The target is a protein annotated as containing the C-terminal domain of DnaA, the bacterial initiator of chromosome replication. The site is a mostly helical surface with an adjoining loop near the end of the chain.

Target sequence: MNDKEKELWRVIDNVIKCCAIELQNGELSITREDVLGKSRAENLVMARCMVVEQMIHAGFSITTIATVLNRTVSAVRHLSKMSYTYISTSRVYRLATAQATLLNKDVEPICI

The binder is a nanobody, numbered sequentially rather than by an antibody scheme.

Starting sequence: QVQLVESGGGLVQPGGSLRLSCAASRSISNFYMEGWYRQAPGKERESVASHYSFGGTDYADSVKGRFTISRDNAKNTVYLQMNSLKPEDTAVYYCTTVNVRRRSASWGQGTQVTVSS

Modelled complex:
Amino acid sequence: MNDKEKELWRVIDNVIKCCAIELQNGELSITREDVLGKSRAENLVMARCMVVEQMIHAGFSITTIATVLNRTVSAVRHLSKMSYTYISTSRVYRLATAQATLLNKDVEPICI
Amino acid sequence: QVQLVESGGGLVQPGGSLRLSCAASRSISNFYMEGWYRQAPGKERESVASHYSFGGTDYADSVKGRFTISRDNAKNTVYLQMNSLKPEDTAVYYCTTVNVRRRSASWGQGTQVTVSS
């Protein structure tokens, strides 16, 4: 795996860590497979939304995000829109977003 | 690169009040979040209060009704008014700011709050 792929997965893994802590009280793990999967469980939908937003701000294109997440461009755009709804409605999502940003601030931006 | 300096901590009796201040080195008016976290000895750091760019606030259940977060944009300062203090509030309190769009975030050095008779 090249250095750019390692940085990409570092962003995703940091989001997963923060989501496990804030959304599940640290008791249950969220895996990469859960994020890539099709479950409609709200904690997993929130994790996907947050991955999309953190990757966008890390400089990844929507097309790259769609490929990584094994989803359509349309689905990725929908997750991005849902993130704004979760920001306004969910305390745990707001706090996890802050923590993910703290962890991801040191990740090198990827220009793809 | 925002530097944060907390002040206002100290020793206070149960039922007392303190006002913590967090001075930012530059404007934070468009930041996603300004927050206060605390860490007691032997415990995990926990969120206490948060103020968001959209105007909303969050409080830990243990402090609701007793603590109030506020912001003075002209002074680039975030405040935590702590009333009806309890021994359980004893901790180091840290200020944080988070800018999601700029992928930047900062912690202060912390200020000790001790509630003891």

All structures and binding effects here are computed, not measured. Each variant is compared with the parent, the best design so far.

Problem: What do M33→I in CDR1 and R101→Y in CDR3 do? The binder's M33 rests on target A98, and its R101 on target H57.

Solution: The pair is expected to hurt badly. No reliable pose emerges, so neither swap can be singled out.

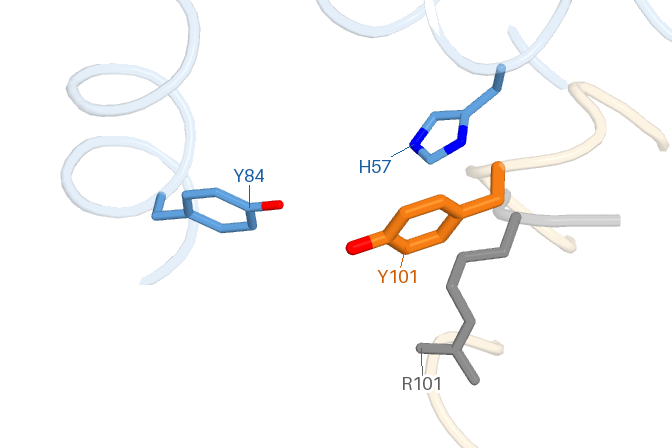
R101→Y overlaid on the parent's pose near target H57 and Y84, with the old side chain gray, the new one orange and target residues blue. Each close-up shows one of several predicted models, with close polar atoms joined by dashes; only those that persist from model to model count as bonds in the text.

Problem: How do Y32→F, Y59→F in CDR2 and T96→V in CDR3 fare? Y32 lies against target I87, T97 and A98 and hydrogen-bonds to the R94 backbone. Y59 grazes target R91, and T96 grazes target L102.

Solution: The variant ranks higher and becomes the parent. F32 keeps the packing without the hydrogen bond, while F59 and V96 remain peripheral. Each swap removes a hydroxyl, which may make the surface easier to bury, but none is tested alone.

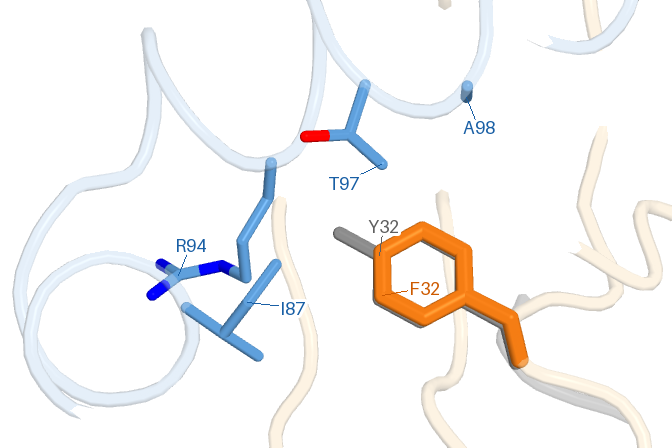
Y32→F with target I87, R94, T97 and A98.

Problem: What about F32→N with R101→L? F32 covers target I87, T97 and A98, and R101 meets target H57.

Solution: This variant ranks far lower and binds in a different predicted pose. N32 has no stable contact, and L101 sits on target I87. A small amide is probably a poor substitute for the ring.

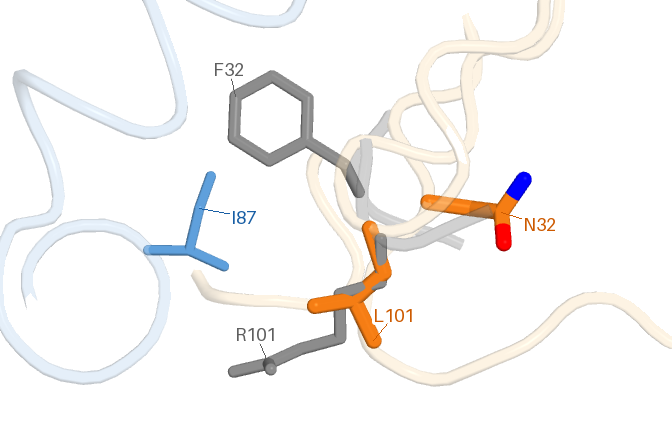
F32→N and R101→L near target I87, with the parent overlaid on the new pose.

Problem: What if R101→Y accompanies V98→W in CDR3? V98 nestles against target A98 and T101, and R101 against target H57.

Solution: The pair is predicted to be very harmful, and its pose is uncertain. Tryptophan may crowd the helix, though R101→Y is shared with the earlier variant that lacked a reliable pose.

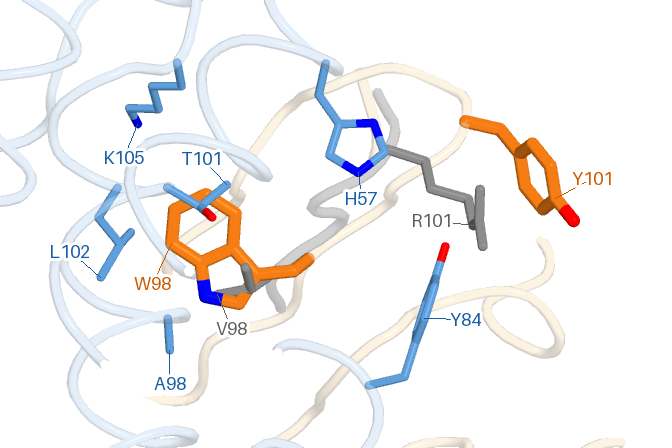
V98→W and R101→Y overlaid on the parent's pose, with target H57, A98, T101 and L102.

Problem: How do V98→M and N99→S compare? V98 contacts target A98 and T101, while N99 only brushes T101.

Solution: They underperform by a wide margin in silico. M98 also reaches target L102 and S99 stays marginal, but binder M33 loses target A98 and binder A105 loses L102. The longer side chain may nudge its neighbors off the helix.

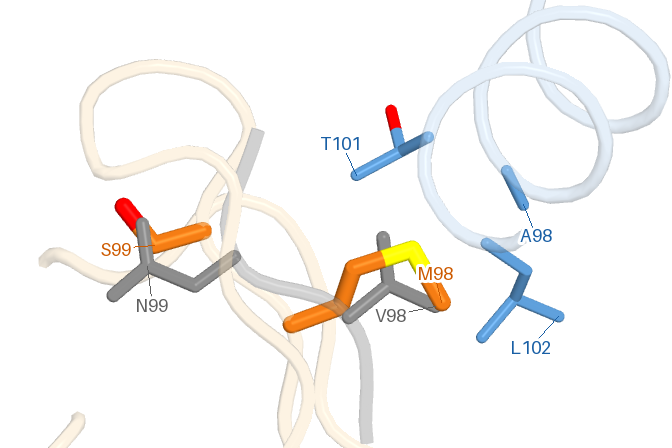
V98→M and N99→S with target A98, T101 and L102.

Problem: What follows from V100→L and R103→Y in CDR3? Both old residues touch target H57. R103 also contacts target A58, hydrogen-bonds to the N104 and D106 backbones, and forms salt bridges with E7 and D106, close to the like-charged R10.

Solution: The pair is expected to help and is carried forward. L100 spans target H57, T97 and T101. Y103 lies against target Q54, H57, A58, T101 and K105, with hydrogen bonds to Q54 and N104. Fuller packing and the removal of a repulsion plausibly outweigh the lost salt bridges.

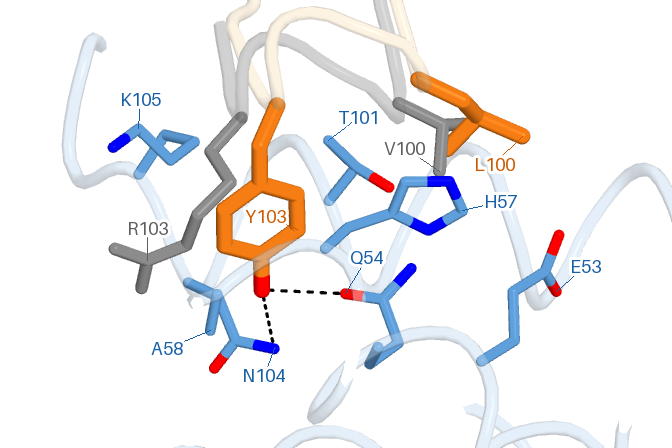
R103→Y and V100→L with target Q54, H57, A58, T101, N104 and K105.

Problem: What do F54→M, F59→V and L100→F do? In CDR2, F54 leans on target R94, and F59 has a backbone hydrogen bond with target R91. L100 covers target H57, T97 and T101.

Solution: The variant ranks much lower. M54 adds target S88, V59 disengages, and F100 gains target E53 and I87 but leaves T101. Binder F32 loses I87, and binder D58 trades its R94 salt bridge for one with R91. The new ring at 100 may compete with F32 for space.

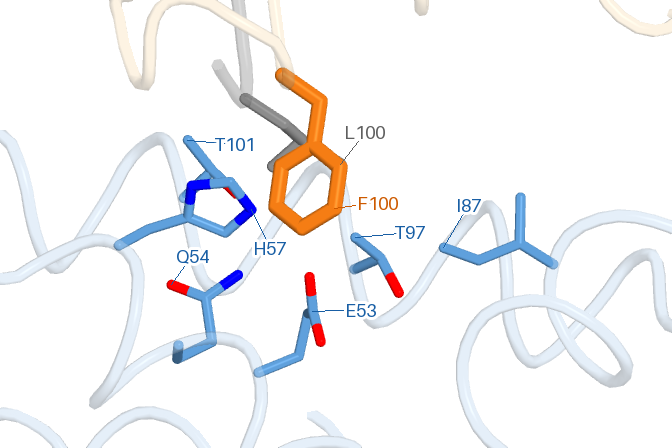
L100→F with target E53, H57, I87, T97 and T101.

Problem: How about D58→T in CDR2, R101→S and Y103→H? D58 touches target R91 and pairs with R94, R101 now skims target H57, and Y103 hydrogen-bonds to target Q54 and N104.

Solution: Together they are predicted to be very harmful, and the pose moves. T58 and S101 make no lasting contact, and H103 keeps only target H57. Losing both the acid and tyrosine's reach probably loosens separate anchors.

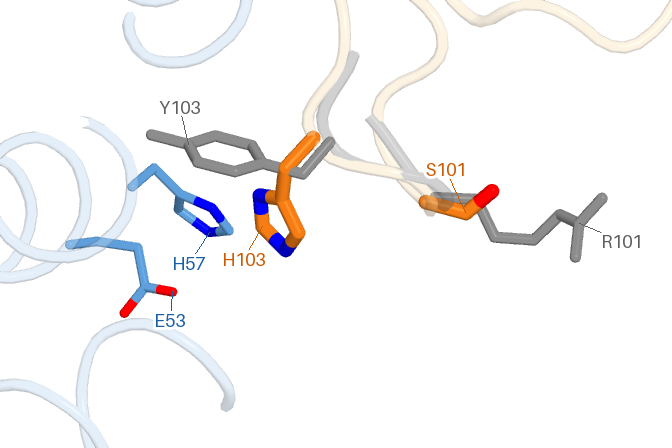
Y103→H and R101→S near target E53 and H57, with the parent overlaid on the new pose.

Problem: What happens with S53→I and G56→I in CDR2? Neither old residue contacts the target consistently.

Solution: The variant outperforms the parent in silico and replaces it. I53 meets target I87, and I56 meets target S88 and R94, while binder F54 leaves R94. The isoleucines probably bury previously unused surface. Farther away, binder R45 gains target P109, and binder W107 hydrogen-bonds to the target's V107 backbone.

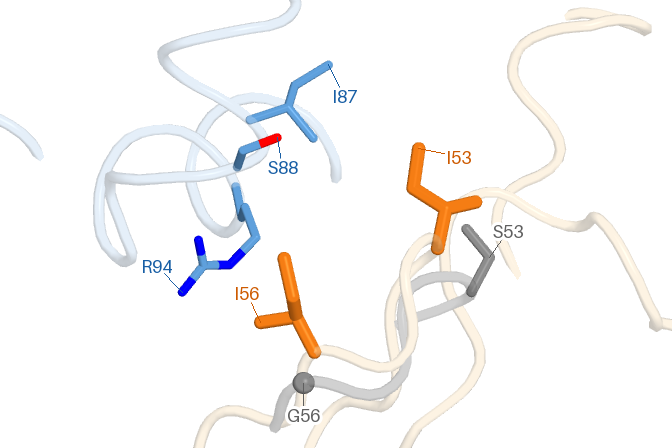
G56→I and S53→I with target I87, S88 and R94.

Problem: What do L100→S and S104→E bring to CDR3? L100 sits on target H57, T97 and T101, with a backbone hydrogen bond to H57. S104 lightly touches target T101 and K105.

Solution: They are expected to hurt substantially. S100 retains only the backbone bond, and E104 merely grazes target K105, forming no salt bridge. Lost leucine packing is a likely cause.

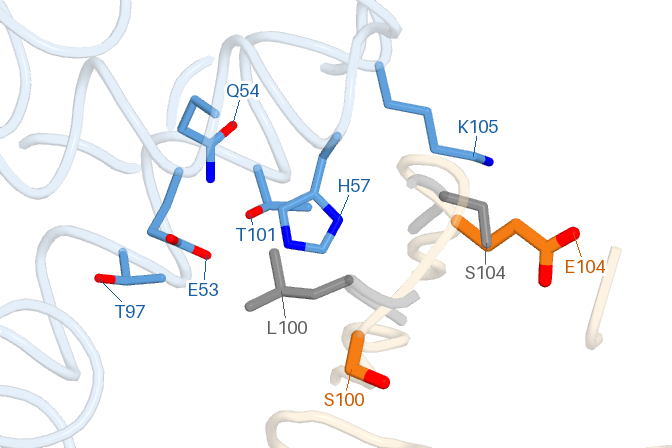
L100→S and S104→E with target H57, T97, T101 and K105.

Problem: And M33→S with L100→G? M33 now hardly reaches target A98, while L100 bridges target H57, T97 and T101.

Solution: This pair ranks far lower. S33 stays marginal, and G100 keeps just the backbone bond. As with serine, binder R45 and Y94 lose target P109, suggesting that leucine helps seat the wider interface.

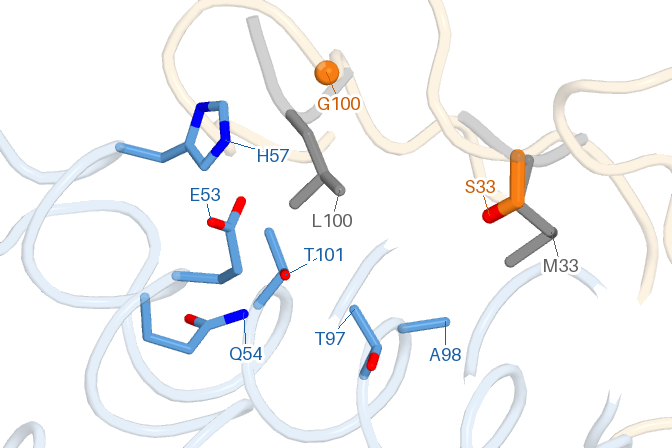
L100→G and M33→S with target H57, T97, A98 and T101.

Problem: What if L100→G comes with Y52→D in CDR2 and S104→L? Y52 rests on target R94, L100 covers target H57, T97 and T101, and S104 skims T101 and K105.

Solution: The variant underperforms severely in silico, adopting another pose. D52 forms a salt bridge with target R94, L104 lands on target E53, Q54 and H57, and G100 only brushes target Y84. The new contacts apparently cannot replace the old arrangement.

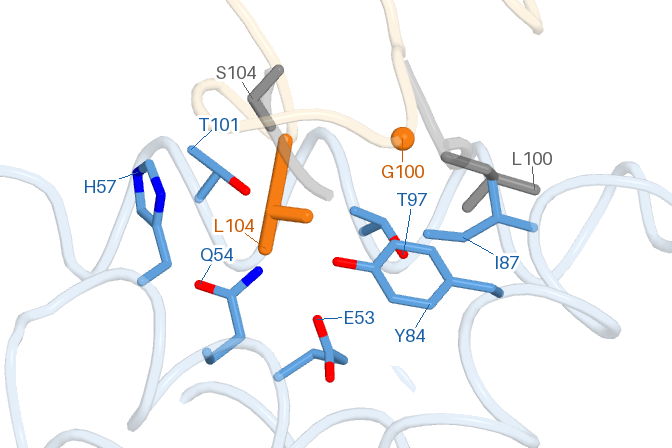
S104→L and L100→G near target E53, Q54, H57 and Y84, with the parent overlaid on the new pose.

Problem: How do M33→E and Y103→R fare? M33 grazes target A98, and Y103 fills the space around target Q54, H57, A58, T101, N104 and K105.

Solution: They are predicted to be strongly harmful. E33 remains peripheral. R103 touches target H57, A58 and the N104 backbone, but misses Q54, T101 and K105. Arginine seems to fit less fully, although the new acid may also cost something.

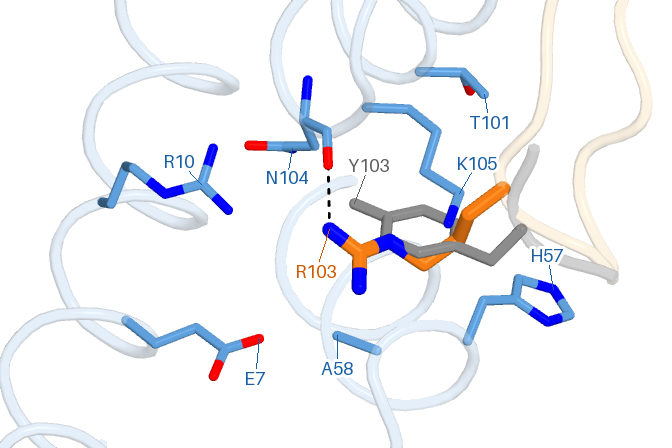
Y103→R with target H57, A58, T101, N104 and K105.

Problem: What about F32→M, F54→Y and Y103→L? F32 contacts target I87, T97 and A98, F54 now touches I87, and Y103 packs while hydrogen-bonding to target Q54, N104 and K105.

Solution: The variant ranks much lower, with a displaced pose. M32 and Y54 disengage, and L103 lies on target E53, Q54 and H57 without hydrogen bonds. Hydrophobicity alone may not suffice at 32 and 103.

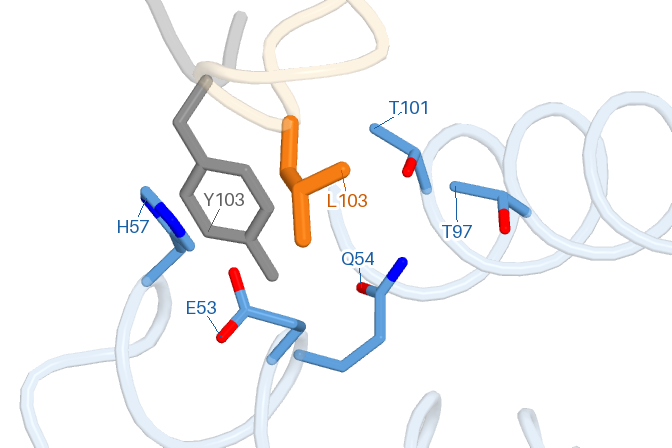
Y103→L near target E53, Q54 and H57, with the parent overlaid on the new pose.

Problem: What do Y52→R and I56→R do? Both old residues lean on target R94, and I56 also touches target S88.

Solution: They are expected to hurt greatly. The binder shifts, leaving R52 on target C111 and R56 barely at target N25. Repulsion from the target's R91 and R94 is a plausible reason.

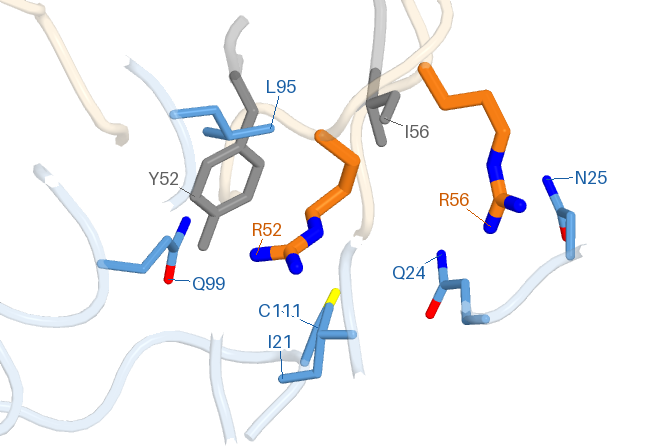
Y52→R and I56→R near target N25 and C111, with the parent overlaid on the new pose.

Problem: How do Y52→W and R101→W compare? Y52 lies on target R94, and R101 skims target H57.

Solution: The pair underperforms markedly in silico. W52 adds target L95 and A98, and W101 settles on H57. However, binder L100 loses target T101 and its bond to H57, and binder V98 loses target L102. The bulky rings may lever CDR3 out of place.

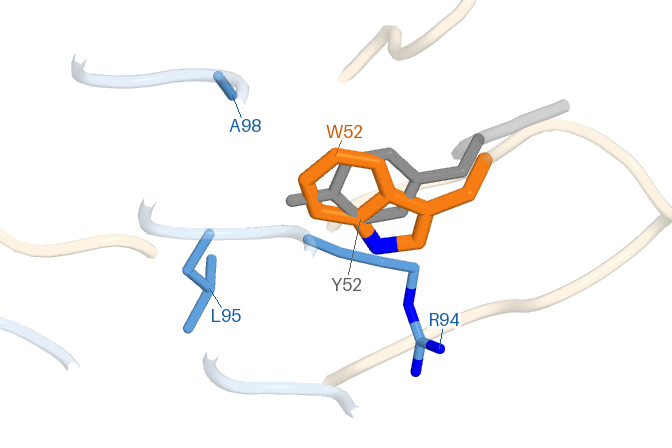
Y52→W with target R94, L95 and A98.

Problem: What comes of L100→N and A105→W in CDR3? L100 covers target H57, T97 and T101, and A105 sits against target L102.

Solution: The variant ranks far lower and has no dependable pose. A polar residue at 100 or crowding at 105 could be responsible, but there are no reliable contacts to tell.

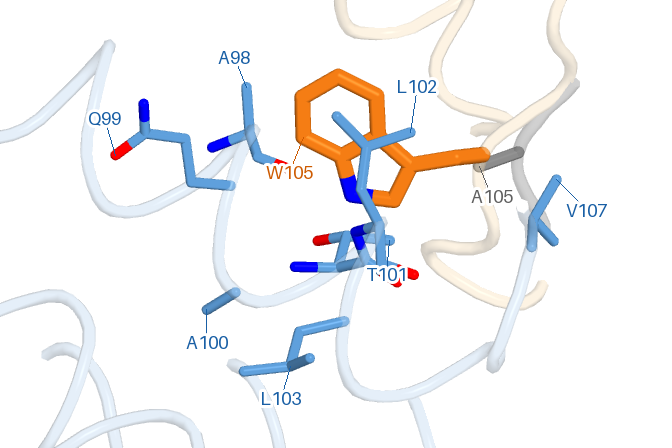
A105→W overlaid on the parent's pose, with target A98, T101, L102 and V107.

The best design carries Y32→F, S53→I, G56→I, Y59→F, T96→V, V100→L and R103→Y. It ranks far higher than the start, and its interface is confidently predicted.

Final sequence: QVQLVESGGGLVQPGGSLRLSCAASRSISNFFMEGWYRQAPGKERESVASHYIFGITDFADSVKGRFTISRDNAKNTVYLQMNSLKPEDTAVYYCVTVNLRRYSASWGQGTQVTVSS

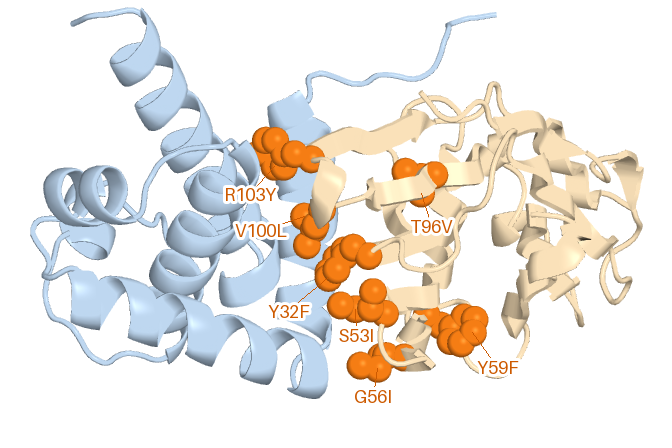
The final complex, with the target pale blue, the binder pale orange and the changed side chains as orange spheres.

Since swaps always come in groups, preferences at single positions are inferences. In CDR3, the predictions favor leucine at 100 across target H57, T97 and T101, and tyrosine at 103 to combine packing with hydrogen bonds to Q54 and N104. Compact V96, V98 and A105 suit the target helix around L102, while framework R45, Y94 and W107 cover target P109.

At the other end, the predictions favor phenylalanine at 32 over target I87, T97 and A98, and isoleucines at 53 and 56 against I87, S88 and R94. Binder Y52 packs on target R94, and binder D58 supplies its opposite charge.

They disfavor small, polar or aromatic replacements at 100, extra bulk at 98, arginines facing the target's R91 and R94, and new contacts that unseat existing ones. Every variant that replaces binder R101 also ranks far lower, so it is safest kept, although its slight final contact does not explain why.